The target is a DUF1871 domain-containing protein from Hymenobacter, and the sequence used here may be just one domain of it. Its binding site is mostly helical, with a short loop near the N-terminus, and mixes hydrophobic side chains with charged and polar ones.

Target sequence: MVTLTEHLFTQVNAVLAEWNPIGVPDGPAQDEYQPYVAIVVETWNRSRDVEAALVWVYTQPLGYDINPAFSRATRRFASQLNQLLQAQEGA

The starting design is an 87-residue minibinder: NKKKEKVLKIIKEIVKKIIKKLGYEIIKIKILPFPDDDNSYIVYVKVRDPNKKKIIYIFIDVDLDLDDDDDEVIVEYEVRFLIVDKN

This is the structural model for those sequences.
Amino acid sequence: MVTLTEHLFTQVNAVLAEWNPIGVPDGPAQDEYQPYVAIVVETWNRSRDVEAALVWVYTQPLGYDINPAFSRATRRFASQLNQLLQAQEGA
Amino acid sequence: NKKKEKVLKIIKEIVKKIIKKLGYEIIKIKILPFPDDDNSYIVYVKVRDPNKKKIIYIFIDVDLDLDDDDDEVIVEYEVRFLIVDKN
């Protein structure tokens, strides 16, 4: 189980902002994905399937259709999030 | 559908009451159904503390307990606060 702390929020948000699947400018990207941080962390705690959470975010609340470039990027950033969240469980 | 809209309205009112009681000003609310659970919601609230002039991010877990017999919605909720200061 991972607890969403201020530090973890900042770390996860930074990865989501870098992921930036809808391509907003860098400034707005720091705010755009904040609502989804808790979804990512809770999905890790429930199922560990962070990639599915990112796909859900893109397709449901954001309302976009998947495409190959999105899928490749999302797999990469999901792997990055998995590493981050796995490191948090050891604490 | 009308049931989902009713639920979202109830959640929004619960959240507004909580935030008002804390003395914060609401900047943004986003109500997200959890992907695998039709009865679970995560609510993101961006607020301002007018006394300390800082931005606070709050996440609230809302779990529904619906009464199927009466078309009434009974909402049980837990509040998980995460307060993040914006520098």

Every structure here is a prediction, and every statement about binding is inferred from those predictions, with nothing measured.

The binder meets the site with four strands and their adjoining loops. Its L32, F34, P35 and I42 surround target I39, while its Y57, F59, L82 and V84 gather around target F9. Binder D37 and R80 form salt bridges with target R46 and E42, respectively. Each variant carries substitutions in the binder and is compared with the incumbent, the best design up to that point.

Variant 1 introduces K46R and D68N, and predicted affinity increases. On strand 2, binder K46 only grazes target D31, and the arginine lightly reaches Q34 as well. Its guanidinium group offers more hydrogen-bond donors than lysine does, which may suit this acid and amide. Position 68, in a loop, has no lasting target contact in either form. Such faint contacts do not establish the cause of the gain, but both substitutions are carried forward.

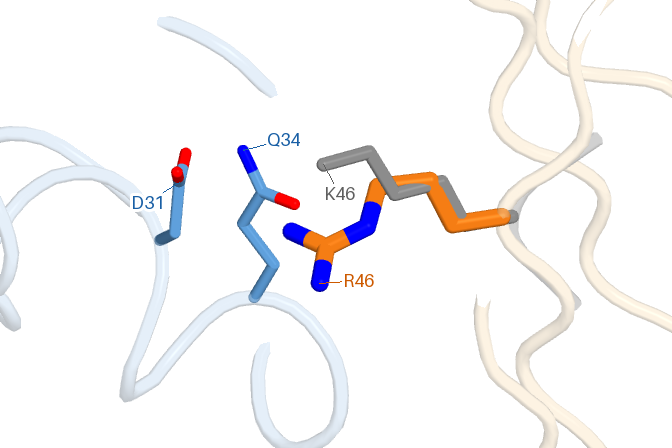
K46R beside target D31 and Q34, with the old side chain in gray, the new one in orange and target residues in blue. Here and below, any dashes link polar atoms that lie close in one sampled model; the text goes by what most predictions agree on, which may be fewer bonds.

Variant 2 combines Y44F with Y57I and is a better predicted binder. Removing the hydroxyl at position 44, on strand 2, costs a hydrogen bond to target Q34, although the ring still rests against Q34 and P35. On strand 3, I57 keeps the tyrosine's contact with target F9 but leaves Q34. Binder R46 now hydrogen-bonds to Q34, and binder L32 gains contact with target P61. One reading is that the smaller side chains give the arginine room to settle. This variant becomes the incumbent.

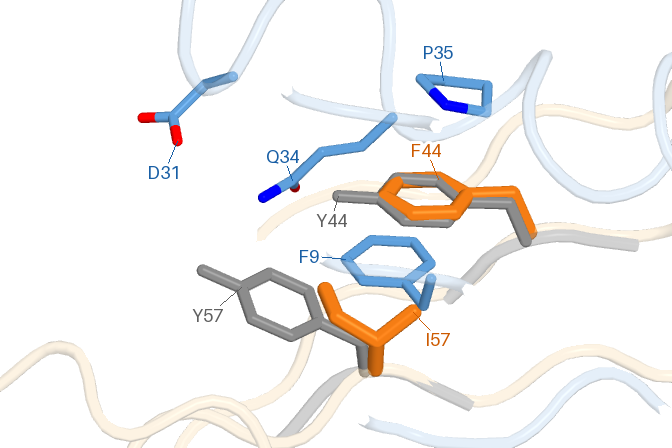
Y44F and Y57I with target F9, D31, Q34 and P35.

With F34L, F44Y and D61Y, variant 3 leaves predicted affinity essentially unchanged. In the loop after strand 1, L34 retains contact with target E42 and R46 but loses I39. Y44 restores the hydrogen bond to target Q34, and Y61 on strand 3 brushes target L4, A38 and E42, where the aspartate had no steady contact. These changes may cancel, or each may matter little. The incumbent stays.

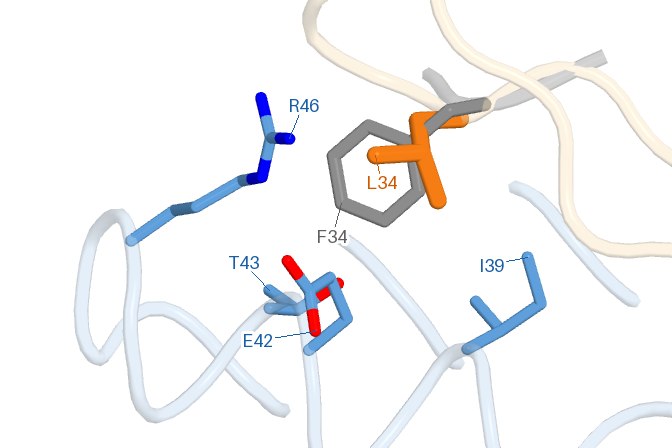
F34L with target I39, E42, T43 and R46.

Variant 4 carries L32Q, F34I and L82T, and predicted affinity decreases sharply. Binder L32, on strand 1, lies against target P35, Y36, I39 and P61. Glutamine adds a hydrogen bond to the backbone of that P35 but gives up Y36 and P61, and I34 loses target I39. On strand 4, L82 covers target L4, T5, E6 and F9, whereas the shorter, polar threonine holds none of them. Thinner hydrophobic packing in both regions probably outweighs the new hydrogen bond, and the variant is dropped.

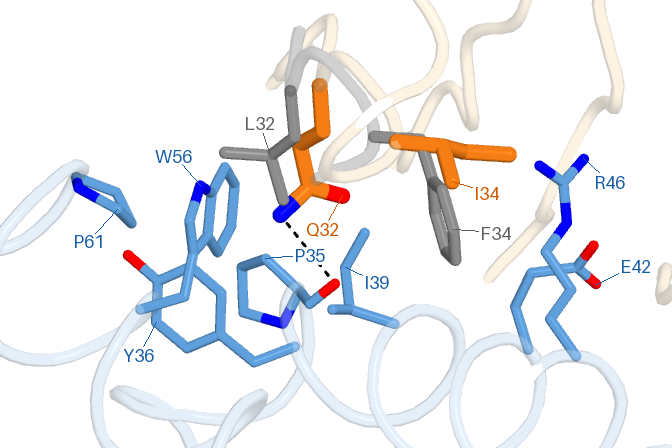
L32Q and F34I with target P35, Y36, I39, E42, R46, W56 and P61.

For variant 5, with F34L, F44Y and I83D, predicted affinity holds roughly level. L34 now keeps only target E42, and Y44 again hydrogen-bonds to target Q34. On strand 4, position 83 goes from grazing target E6 to hydrogen-bonding with it through the binder's backbone, so this bond does not use the new carboxylate. Binder R46 gains a salt bridge to target D31, while binder K86 trades its bridge to D31 for one to E6. The rearrangement brings no net benefit, and the incumbent remains.

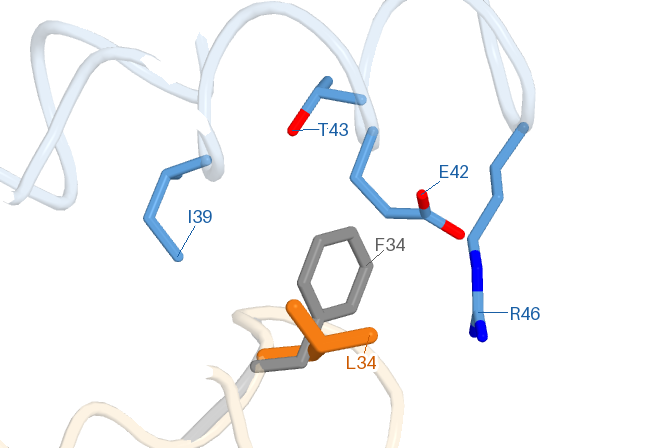
F34L beside target I39, E42, T43 and R46.

Variant 6 brings together K30V, F44Y and I83D and is a comparable predicted binder. On strand 1, the long lysine side chain lies along target P35 and Y36, while valine reaches only P35. Y44 and D83 repeat their hydrogen bonds to target Q34 and E6. Binder R46 loses its own bond to Q34 and gains a salt bridge to target D31. A positive charge at position 30 appears dispensable in this setting. Nothing is carried forward.

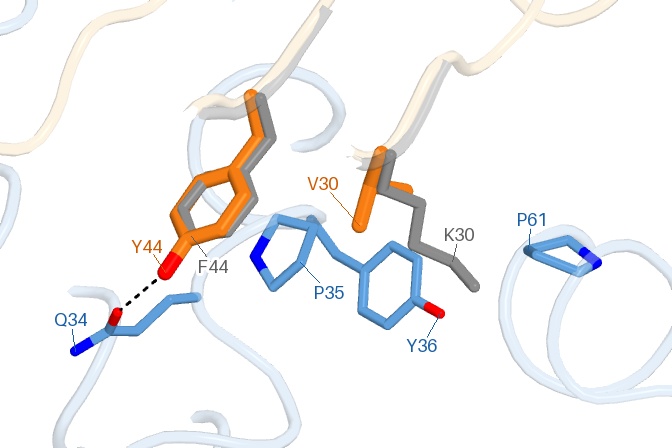
F44Y and K30V with target Q34, P35, Y36 and P61.

P35K, F44A and R46K make variant 7 a much poorer predicted binder. No reliable complex is predicted, so only the incumbent's contacts can guide us. There, binder P35 sits against target I39 and W56, F44 covers target Q34 and P35, and binder R46 hydrogen-bonds to Q34 and the backbone of target D31. Putting a charge on a hydrophobic patch, removing a ring and replacing the guanidinium could each do harm. The incumbent stands.

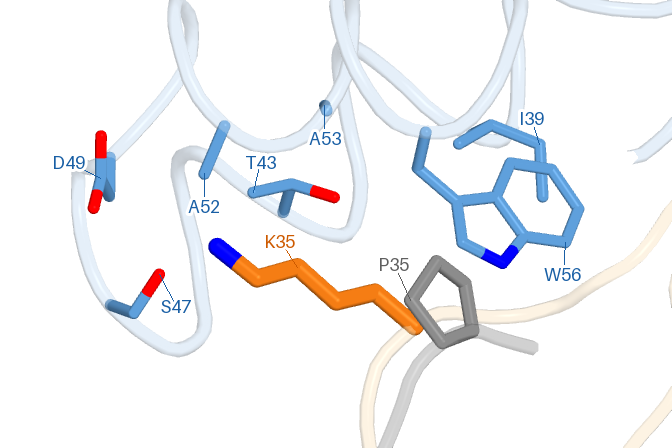
P35K, with the variant overlaid on the earlier design's pose, near target I39, T43 and W56.

In variant 8, F34M, F44W and R46K together bring a large decrease in predicted affinity. M34 loses target I39, and the bulkier W44 reaches the same target residues as phenylalanine, Q34 and P35. K46 keeps none of the arginine's hydrogen bonds. Binder K30, L32 and I57 also lose target Y36, P61 and F9, respectively, suggesting that the interface loosens beyond the substituted positions. The variant is discarded.

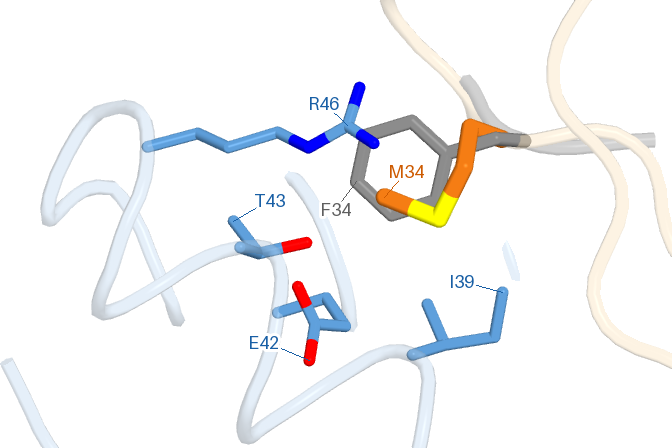
F34M with target I39, E42, T43 and R46.

Variant 9 has P33E, R46K and I57K, and it is a far poorer predicted binder. At the end of strand 1, E33 places an acid in light contact with hydrophobic target I39 and W56, where proline only skimmed W56. K57 leaves target F9 for Q34, and K46 again has no stable partner. R46K recurs in these large losses, which suggests that charge alone is insufficient there, although it always comes with other substitutions. The incumbent is retained.

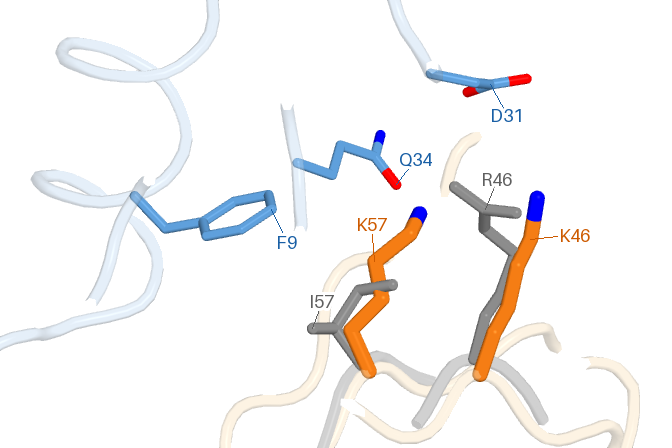
I57K and R46K with target F9, D31 and Q34.

Variant 10 pairs D63K with V84L, with no appreciable change in predicted affinity. Position 63, on strand 3, makes no steady target contact with either charge. In the loop after strand 4, leucine meets target F9 just as valine does, so either aliphatic side chain seems to serve. Neither substitution is adopted here.

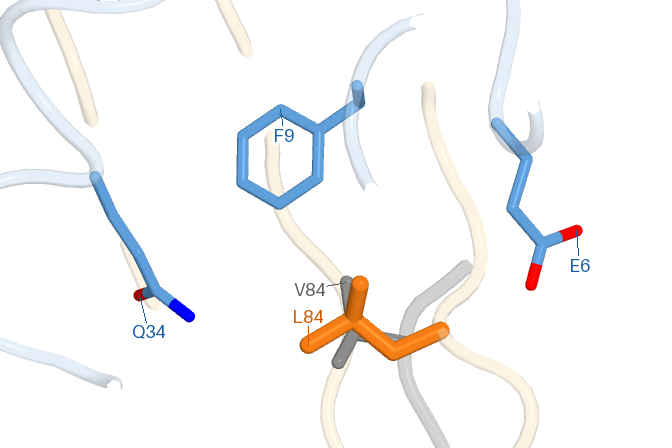
V84L with target E6, F9 and Q34.

Predicted affinity decreases in variant 11, which contains L32I, F34N and F59L. I32 keeps most of the leucine's contacts, exchanging target P61 for W56. The small, polar N34 leaves target I39 and only skims E42 and R46. On strand 3, F59 spans target L4, F9, P35 and A38, but leucine merely brushes L4 and A38. Binder D37 also loses its salt bridge to target R46. Reduced coverage by the former aromatic positions is a plausible cause, and the incumbent is kept.

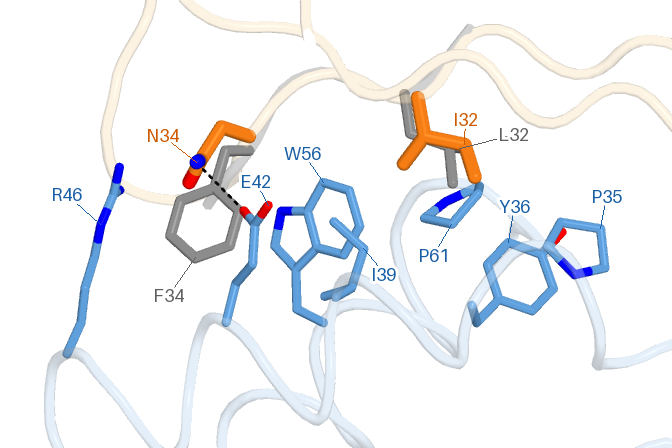
L32I and F34N with target P35, Y36, I39, E42, R46, W56 and P61.

Variant 12, with D37I and S40W, is about as good a predicted binder as the incumbent. In the loop, I37 replaces the salt bridge to target R46 with nonpolar contact. On strand 2, W40 lies against target E42 and R46, where serine hardly reached R46, and binder R80 gains a salt bridge to E42. Long charged side chains also offer carbon surface, so packing may compensate for the lost ion pair. The incumbent does not change.

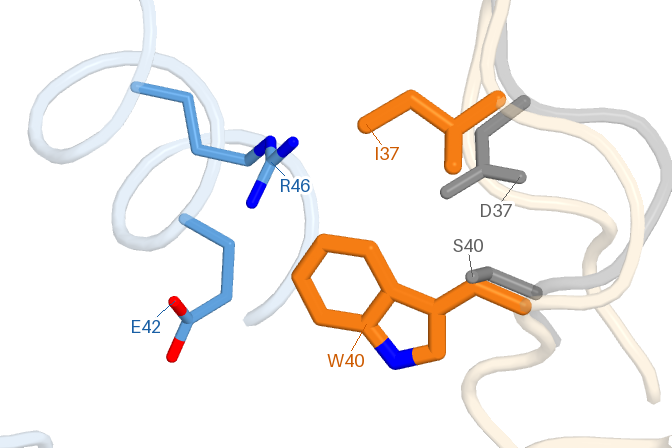
S40W and D37I with target E42 and R46.

Variant 13 combines D61Y, I83D and V84L, and predicted affinity increases. Y61 lightly touches target L4, A38 and E42, the backbone of D83 hydrogen-bonds to target E6, and L84 maintains contact with target F9. Elsewhere, binder S40 gains a hydrogen bond to target R46, while binder I42 and R80 gain contact with target E42 and L4, respectively. Each substitution has already appeared in a neutral variant, so small benefits may add up here, or earlier partners may have masked them. All three enter the new incumbent.

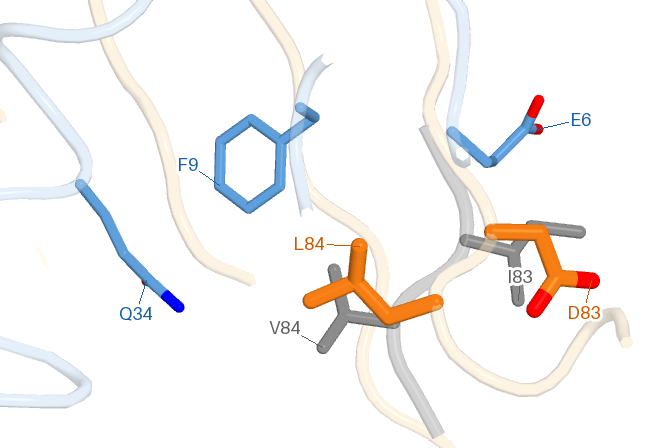
V84L and I83D with target E6, F9 and Q34.

F44Y and V75L, in variant 14, leave predicted affinity about where it was. Position 75, on strand 4, has no lasting target contact before or after. Y44 regains its hydrogen bond to target Q34, while binder R46 swaps its packing and backbone hydrogen bond with target D31 for a salt bridge. Every return to tyrosine has come in a neutral variant, suggesting that the hydroxyl adds little. The incumbent keeps F44.

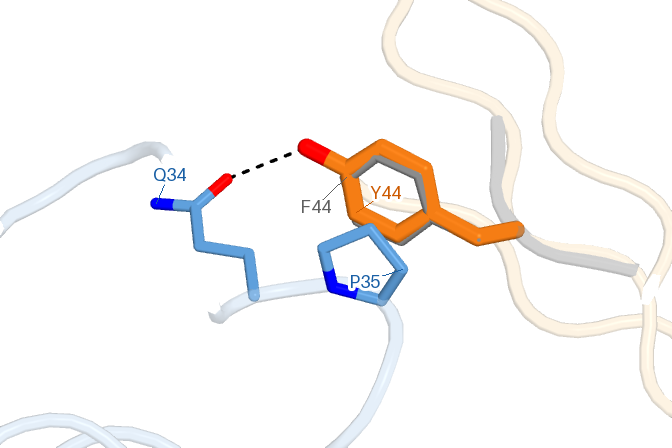
F44Y with target Q34 and P35.

Variant 15 introduces L32R and D37F, and predicted affinity decreases steeply. The prediction yields no trustworthy arrangement of the two chains. Arginine would bring a charge into the leucine's hydrophobic seat among target P35, Y36, I39 and P61, and F37 cannot form the salt bridge to target R46. That bridge was expendable in variant 12, which casts more suspicion on L32R without proving its role. The incumbent stays.

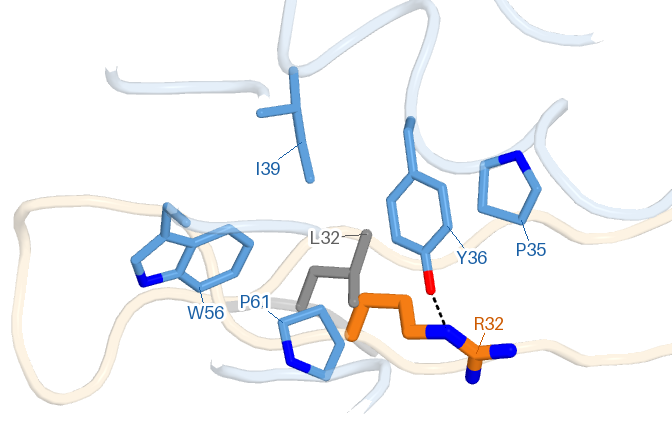
L32R with target P35, Y36, I39, W56 and P61.

With F34N and R46N, variant 16 is a much poorer predicted binder. Its placement on the target is too uncertain to assign contacts. In the incumbent, F34 spreads across target I39, E42, T43 and R46, and binder R46 reaches target D31 and Q34. Asparagine is probably too small for either role, and the variant is set aside.

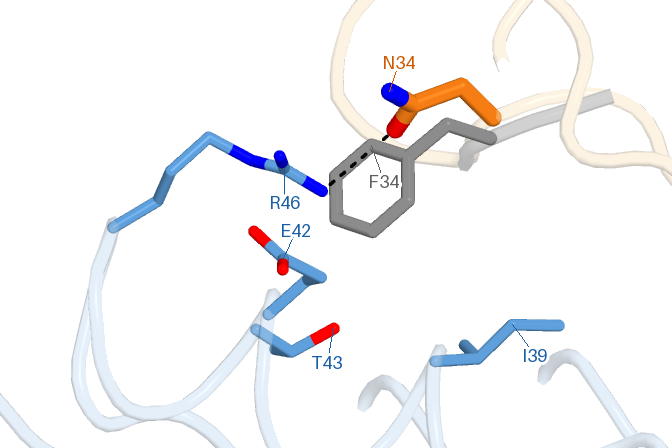
F34N with target I39, E42, T43 and R46.

The best design overall is variant 13, which carries Y44F, K46R, Y57I, D61Y, D68N, I83D and V84L. It is a far better predicted binder than the starting design, and its interface is modelled with confidence.

Final sequence: NKKKEKVLKIIKEIVKKIIKKLGYEIIKIKILPFPDDDNSYIVFVRVRDPNKKKIIIIFIYVDLDLDNDDDEVIVEYEVRFLDLDKN

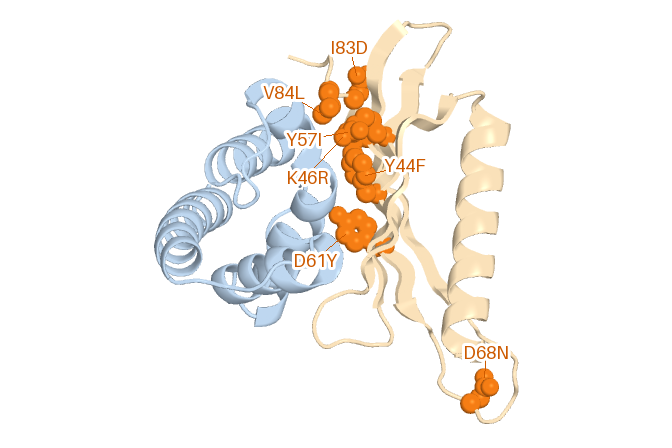
The whole final complex, with the target in pale blue, the binder in pale orange and side chains that differ from the start as orange spheres.

The predictions favor hydrophobic coverage of two regions of this target. Around target P35, Y36, I39 and W56, they favor binder L32, F34, P35 and I42, with leucine tolerated at 34 in some combinations. Around target L4 and F9, they favor I57, F59, L82 and an aliphatic residue at 84. Target Q34 and P35 suit phenylalanine or tyrosine at binder position 44, and target D31 and Q34 suit arginine at binder position 46. Target R46 accepts either an acidic partner or nonpolar packing. Y61, D83 and L84 are favored as a set.

Because substitutions always came in groups, the cautions at single positions are inferences. The predictions argue against polar or charged residues at binder positions 32, 35 and 82, lysine at 57, asparagine at 34, smaller side chains at 44 and 59, and lysine or asparagine at 46. An added hydrogen bond is not enough reason to give up hydrophobic contact.